Scientist: The target is a bacterial reactive intermediate/imine deaminase: MKKPVSTDRAPKPGPYSQGMLAGDTLYVSAVGPVDPATGQVVGTTIEEQAARAIQNIEAIVQAAGGTLNDVVKVTAFLSDLAHFEKFNEVYRKYFKPPYPARSTFQVGLNRSLIALDAIAYIGRAAREEAPYTVTTPVEPRRIA

The starting minibinder is: SEEERVLERVEREGRKAERYLRRNVGPEAARRFRRAVRRRLGERDFDAMQASQVILSQLEVAVNAVEGEDREVLARIRDRANNIYQSFLRNN

Every structure and binding outcome here is computed rather than measured.

Does L21F+F33I+R39K+R44K weaken binding?

Colleague: Yes, it is predicted to. Binder Arg39 and Arg44 form salt bridges with target Glu129 and Asp70, and the shorter lysines keep neither. The binder shifts, with Phe21 and Ile33 meeting target Pro131 while positions 21, 29 and 62 lose their packing against target Tyr132. No single mutation can be blamed.

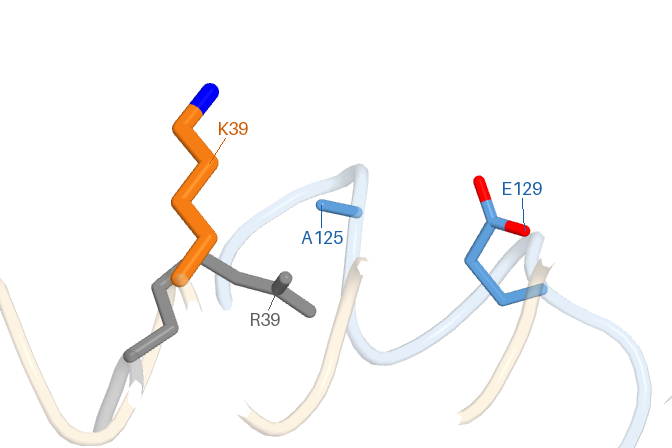
R39K near target Ala125 and Glu129, with the old side chain gray, the new one orange and target residues blue. The close-ups each come from a single predicted structure, whose polar contacts are dashed; the text follows the consensus of the predictions, so the two can differ.

Scientist: What's the binding outcome of Y85K?

Colleague: A large predicted reduction. Binder Tyr85 hydrogen-bonds to target Glu58. Lysine could in principle pair with that acid, but this design has no reliable placement on the target, so the cause is unclear.

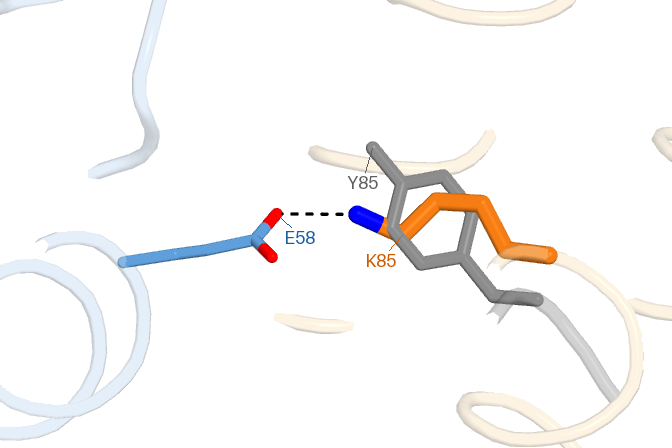
Y85K beside target Glu58.

Scientist: Briefly, what is the expected effect of N24M+E43L+N64D+A65L?

Colleague: It is expected to diminish binding sharply, leaving no dependable bound structure. Of these binder residues, only Ala65 makes substantial contact, against target Tyr132. Leucine may crowd that spot, though the other mutations could contribute.

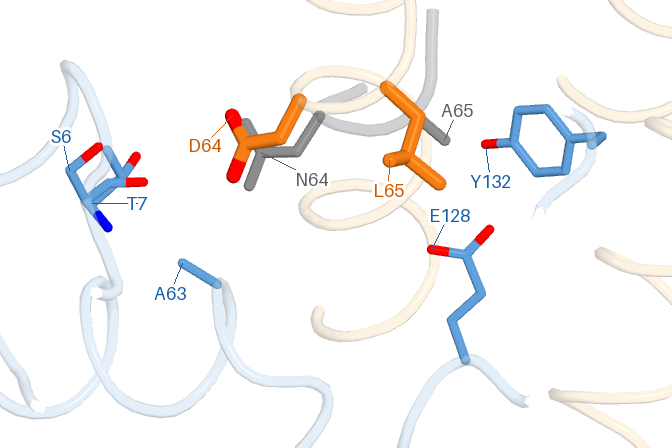
A65L and N64D with target Ser6, Ala63 and Tyr132.

Scientist: True or false: S57A makes a weaker binder.

Colleague: False; predicted binding barely shifts. Binder Ala57 keeps serine's contact with target Gln62 and adds Gly65. However, the binder moves, losing contacts from its residues 21, 36 and 39 to target Tyr132 and Glu129. The starting sequence remains the working design.

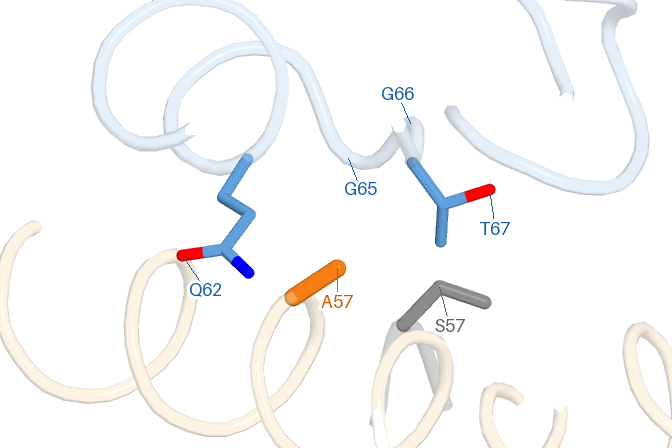
S57A beside target Gln62 and Gly65.

Scientist: How would you characterise the impact of S87T on the bound state?

Colleague: Its predicted stability is about the same. Neither side chain steadily touches the target. The salt bridge from binder Arg44 to target Asp70 disappears, suggesting it is dispensable.

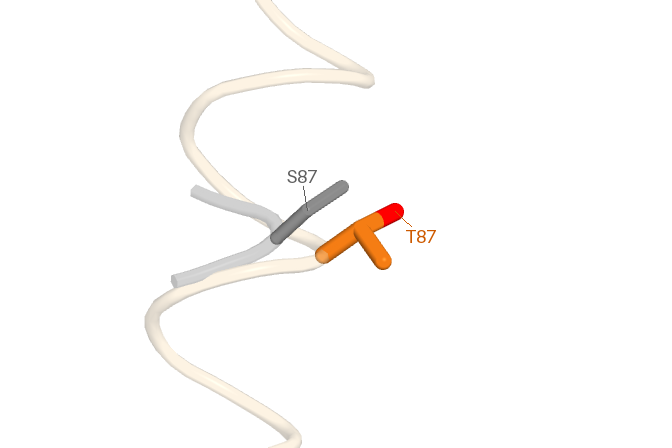
S87T, with no target residue near enough to draw.

Scientist: Does G14A+G42A+S57A+N82W outperform the working design?

Colleague: No, it is predicted to underperform, and its placement is uncertain. Neither binder glycine has a lasting target contact, while Asn82 grazes target Arg9. Bulky tryptophan may fit poorly there, but its effect is not isolated.

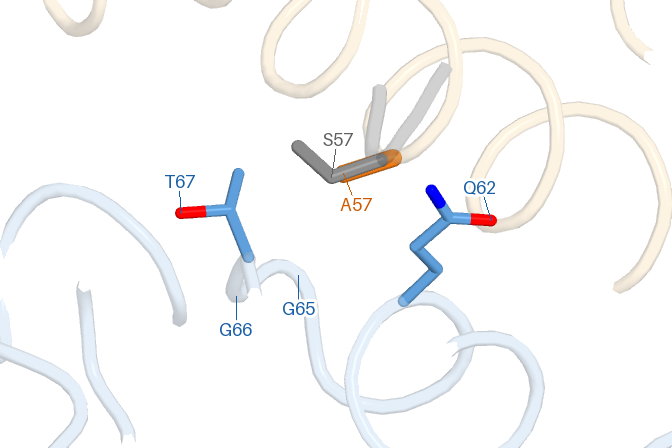
S57A with target Gln62, Gly65, Gly66 and Thr67.

Scientist: Does R44G+S57A weaken binding?

Colleague: No, it strengthens predicted binding and becomes the working design. Binder Gly44 gives up the salt bridge to target Asp70, while Ala57 rests against target Gln62 and Gly65. Since S57A alone is neutral, R44G seems to matter, at least alongside it. Perhaps a more flexible loop lets the helices settle.

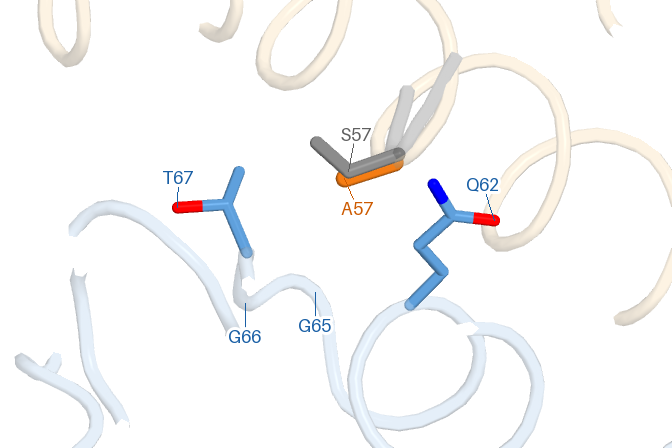
S57A near target Gln62 and Gly65.

Scientist: What's the binding outcome of N82A?

Colleague: A predicted reduction. In the working design, binder Asn82 hydrogen-bonds to target Arg9, which alanine's methyl cannot do. Binder Gln86 also loses its hydrogen bonds to target Gln55, Glu58 and Tyr94. A new bond from binder Gln53 to the backbone of target Leu68 apparently cannot compensate.

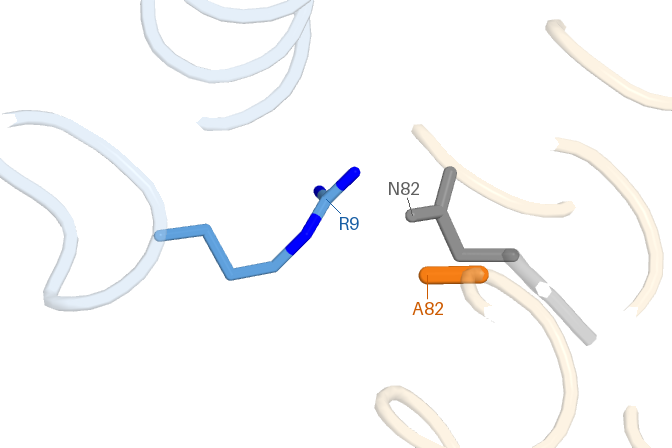
N82A beside target Arg9.

Scientist: In short, what should A57N+Q58R do to binding?

Colleague: It is expected to diminish it greatly, with no trustworthy bound arrangement. Binder Ala57 lies against target Gln62 and Gly65, and Gln58 skims target Gly65, Ala126 and Glu129. Both replacements are larger, so crowding is plausible.

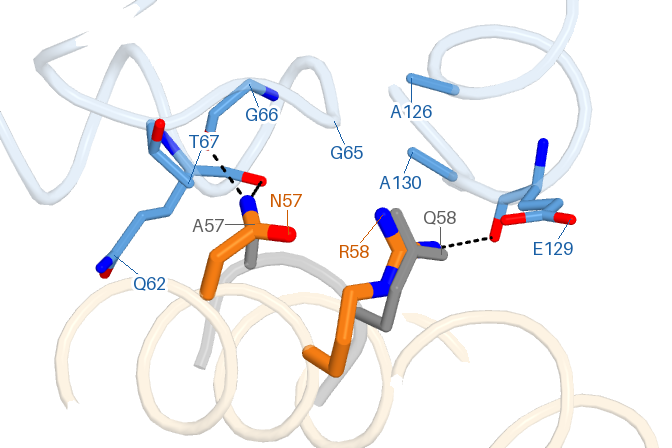
A57N and Q58R with target Gln62, Gly65, Ala126 and Glu129.

Scientist: True or false: R78T makes a weaker binder.

Colleague: True, as modelled. Binder Arg78 forms a salt bridge with target Asp8 and lies against Arg9 despite their like charges. Short, neutral threonine loses the bridge and most of that packing, which probably outweighs a new bridge from binder Asp79 to target Arg9.

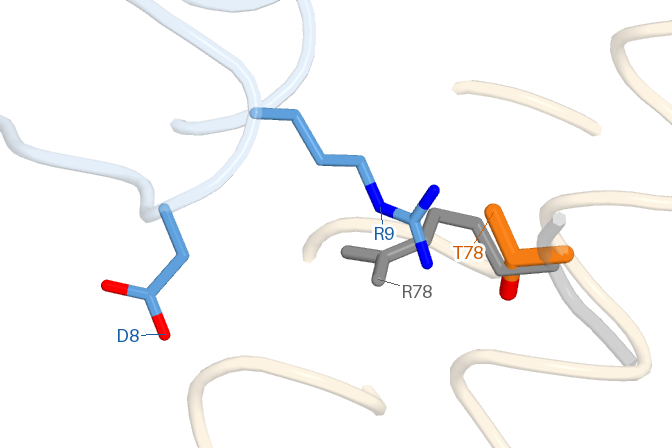
R78T beside target Asp8 and Arg9.

Scientist: How does E60S affect the bound state?

Colleague: It is predicted to stabilise it, and joins the working design. Binder Glu60 hydrogen-bonds to target Thr7 and pairs with Arg9, but also sits near the negative Asp8. Serine keeps only the packing against target Gln62. Relief from repulsion, or from burying a charge, may be worth more than the lost bonds.

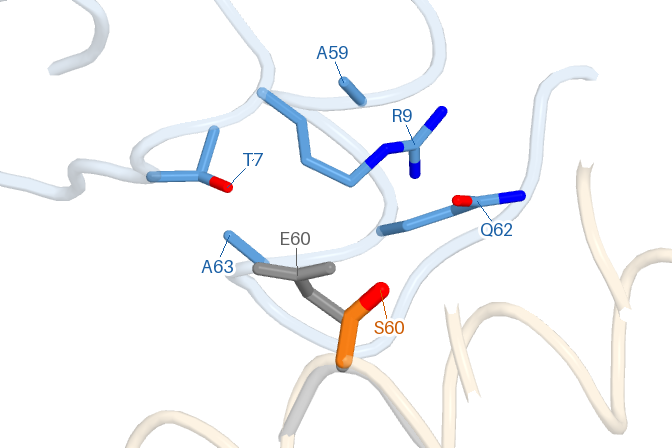
E60S with target Thr7, Arg9, Gln62 and Ala63.

Scientist: Does A65L+Y85N outperform the working design?

Colleague: No, its computed binding is weaker. Binder Leu65 trades alanine's packing on target Tyr132 for glancing contacts nearby, and the shorter Asn85 loses the hydrogen bond to target Glu58. Either loss could matter, despite new contacts from binder Arg39 and Leu56 to target Glu128 and Gln62.

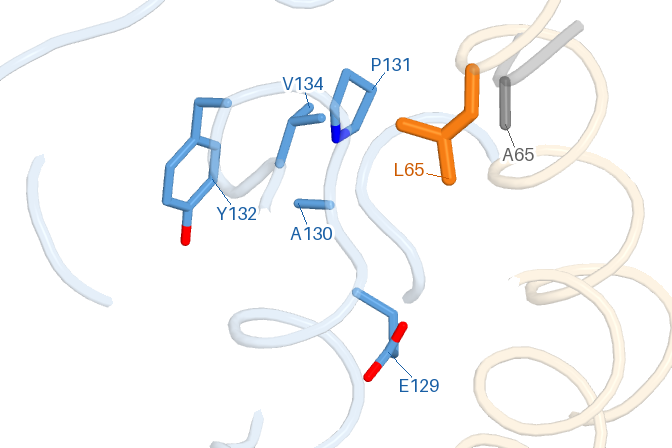
A65L among target Glu129, Pro131, Tyr132 and Val134.

Scientist: Does E43K+V61A weaken binding?

Colleague: Yes, severely in the prediction, which finds no convincing complex. Binder Glu43 only brushes target Ala125, and Val61 lightly touches target residues including Gln62 and Tyr132. Charge reversal or lost hydrophobic bulk might matter, but such faint contacts don't explain the drop.

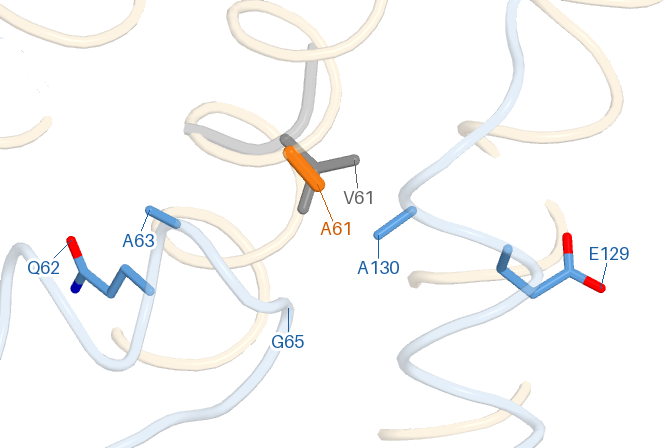
V61A near target Gln62, Ala63, Gly65 and Glu129.

Scientist: What's the binding outcome of L89I?

Colleague: A predicted improvement, kept in the working design. Binder Ile89 still rests on target Tyr94 but loses leucine's backbone hydrogen bond to target Lys93. Binder Tyr85 gains packing against target Glu58, so isoleucine's different branching may seat this helix better.

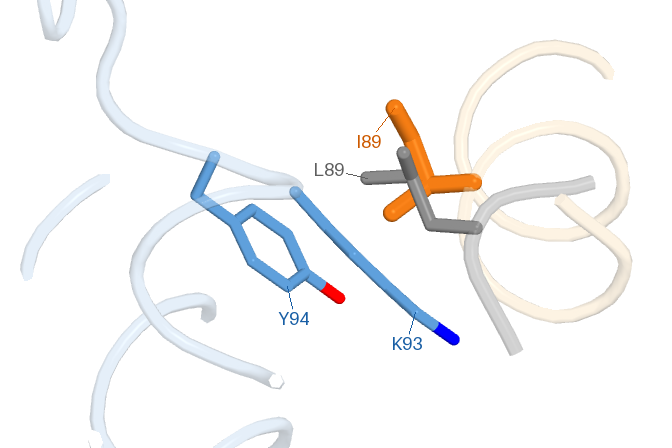
L89I beside target Lys93 and Tyr94.

Scientist: Briefly, what is the expected effect of A51R+Y85K+Q86D+R90L?

Colleague: It is expected to enhance binding, and all four enter the working design. Binder Lys85 replaces a hydrogen bond to target Glu58 with a salt bridge. Where binder Arg90 hardly reaches target Lys93, Leu90 makes a backbone hydrogen bond to it and packs against target Tyr94. Binder Ser60 and Asn82 gain hydrogen bonds to target Gln62.

However, binder Asp86 loses glutamine's hydrogen bonds and puts a like charge near target Glu58, while Arg51 makes no lasting contact. Credit belongs to the group, especially as Y85K alone fares so badly in the starting design.

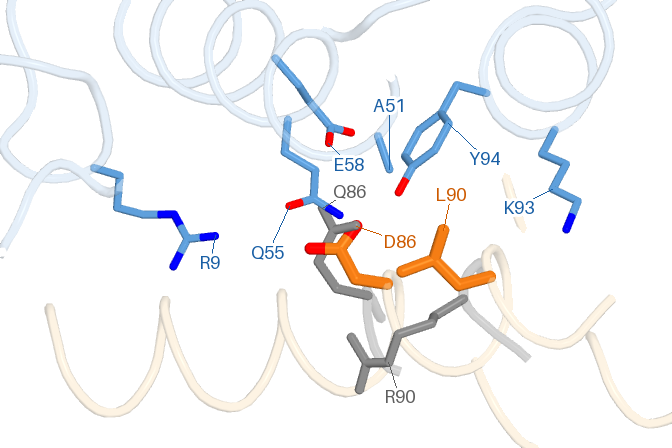
Q86D and R90L with target Gln55, Glu58, Lys93 and Tyr94.

Scientist: True or false: R39L+D70P makes a weaker binder.

Colleague: False; modelled binding hardly changes, and neither mutation is kept. Binder Leu39 loosens arginine's contact with target Ala125, and binder position 70 has no steady contact either way. Binder Leu21 also loses its packing on target Tyr132, apparently at little cost.

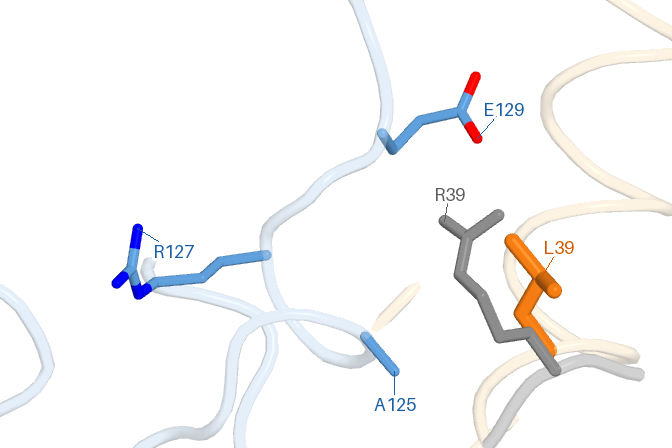
R39L near target Ala125, Arg127 and Glu129.

Scientist: Which design is best overall?

Colleague: The one carrying R44G+A51R+S57A+E60S+Y85K+Q86D+L89I+R90L. It is predicted to bind far better than the start, with a confidently modelled interface: SEEERVLERVEREGRKAERYLRRNVGPEAARRFRRAVRRRLGEGDFDAMQRSQVILAQLSVAVNAVEGEDREVLARIRDRANNIKDSFILNN

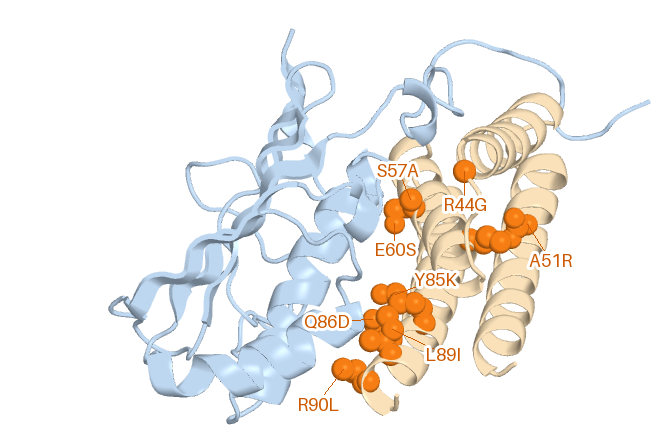
The final complex, with the target pale blue, the binder pale orange and side chains that differ from the start as orange spheres.

Scientist: What does this target want from a binder?

Colleague: The predictions favor hydrophobic packing around target Tyr132, from binder Leu21, Ala29, Phe33, Ala62 and Ala65, and against target Tyr94, from Ile89 and Leu90. Near target Gln62, they favor small, uncharged binder residues, Ala57 and Ser60, accompanied by glycine at loop position 44.

Polar partners complete the interface: binder Arg78 for target Asp8, Asp79 and Asn82 for target Arg9, and Arg40 for target Asp70. Binder Lys85 suits target Glu58 in the final setting, but not as a lone change to the start.

The predictions argue against trimming binder Arg78 or Asn82. Less certainly, because those mutations come in groups, they discourage extra bulk at binder positions 57, 58, 65 and 82, and shrinking Val61.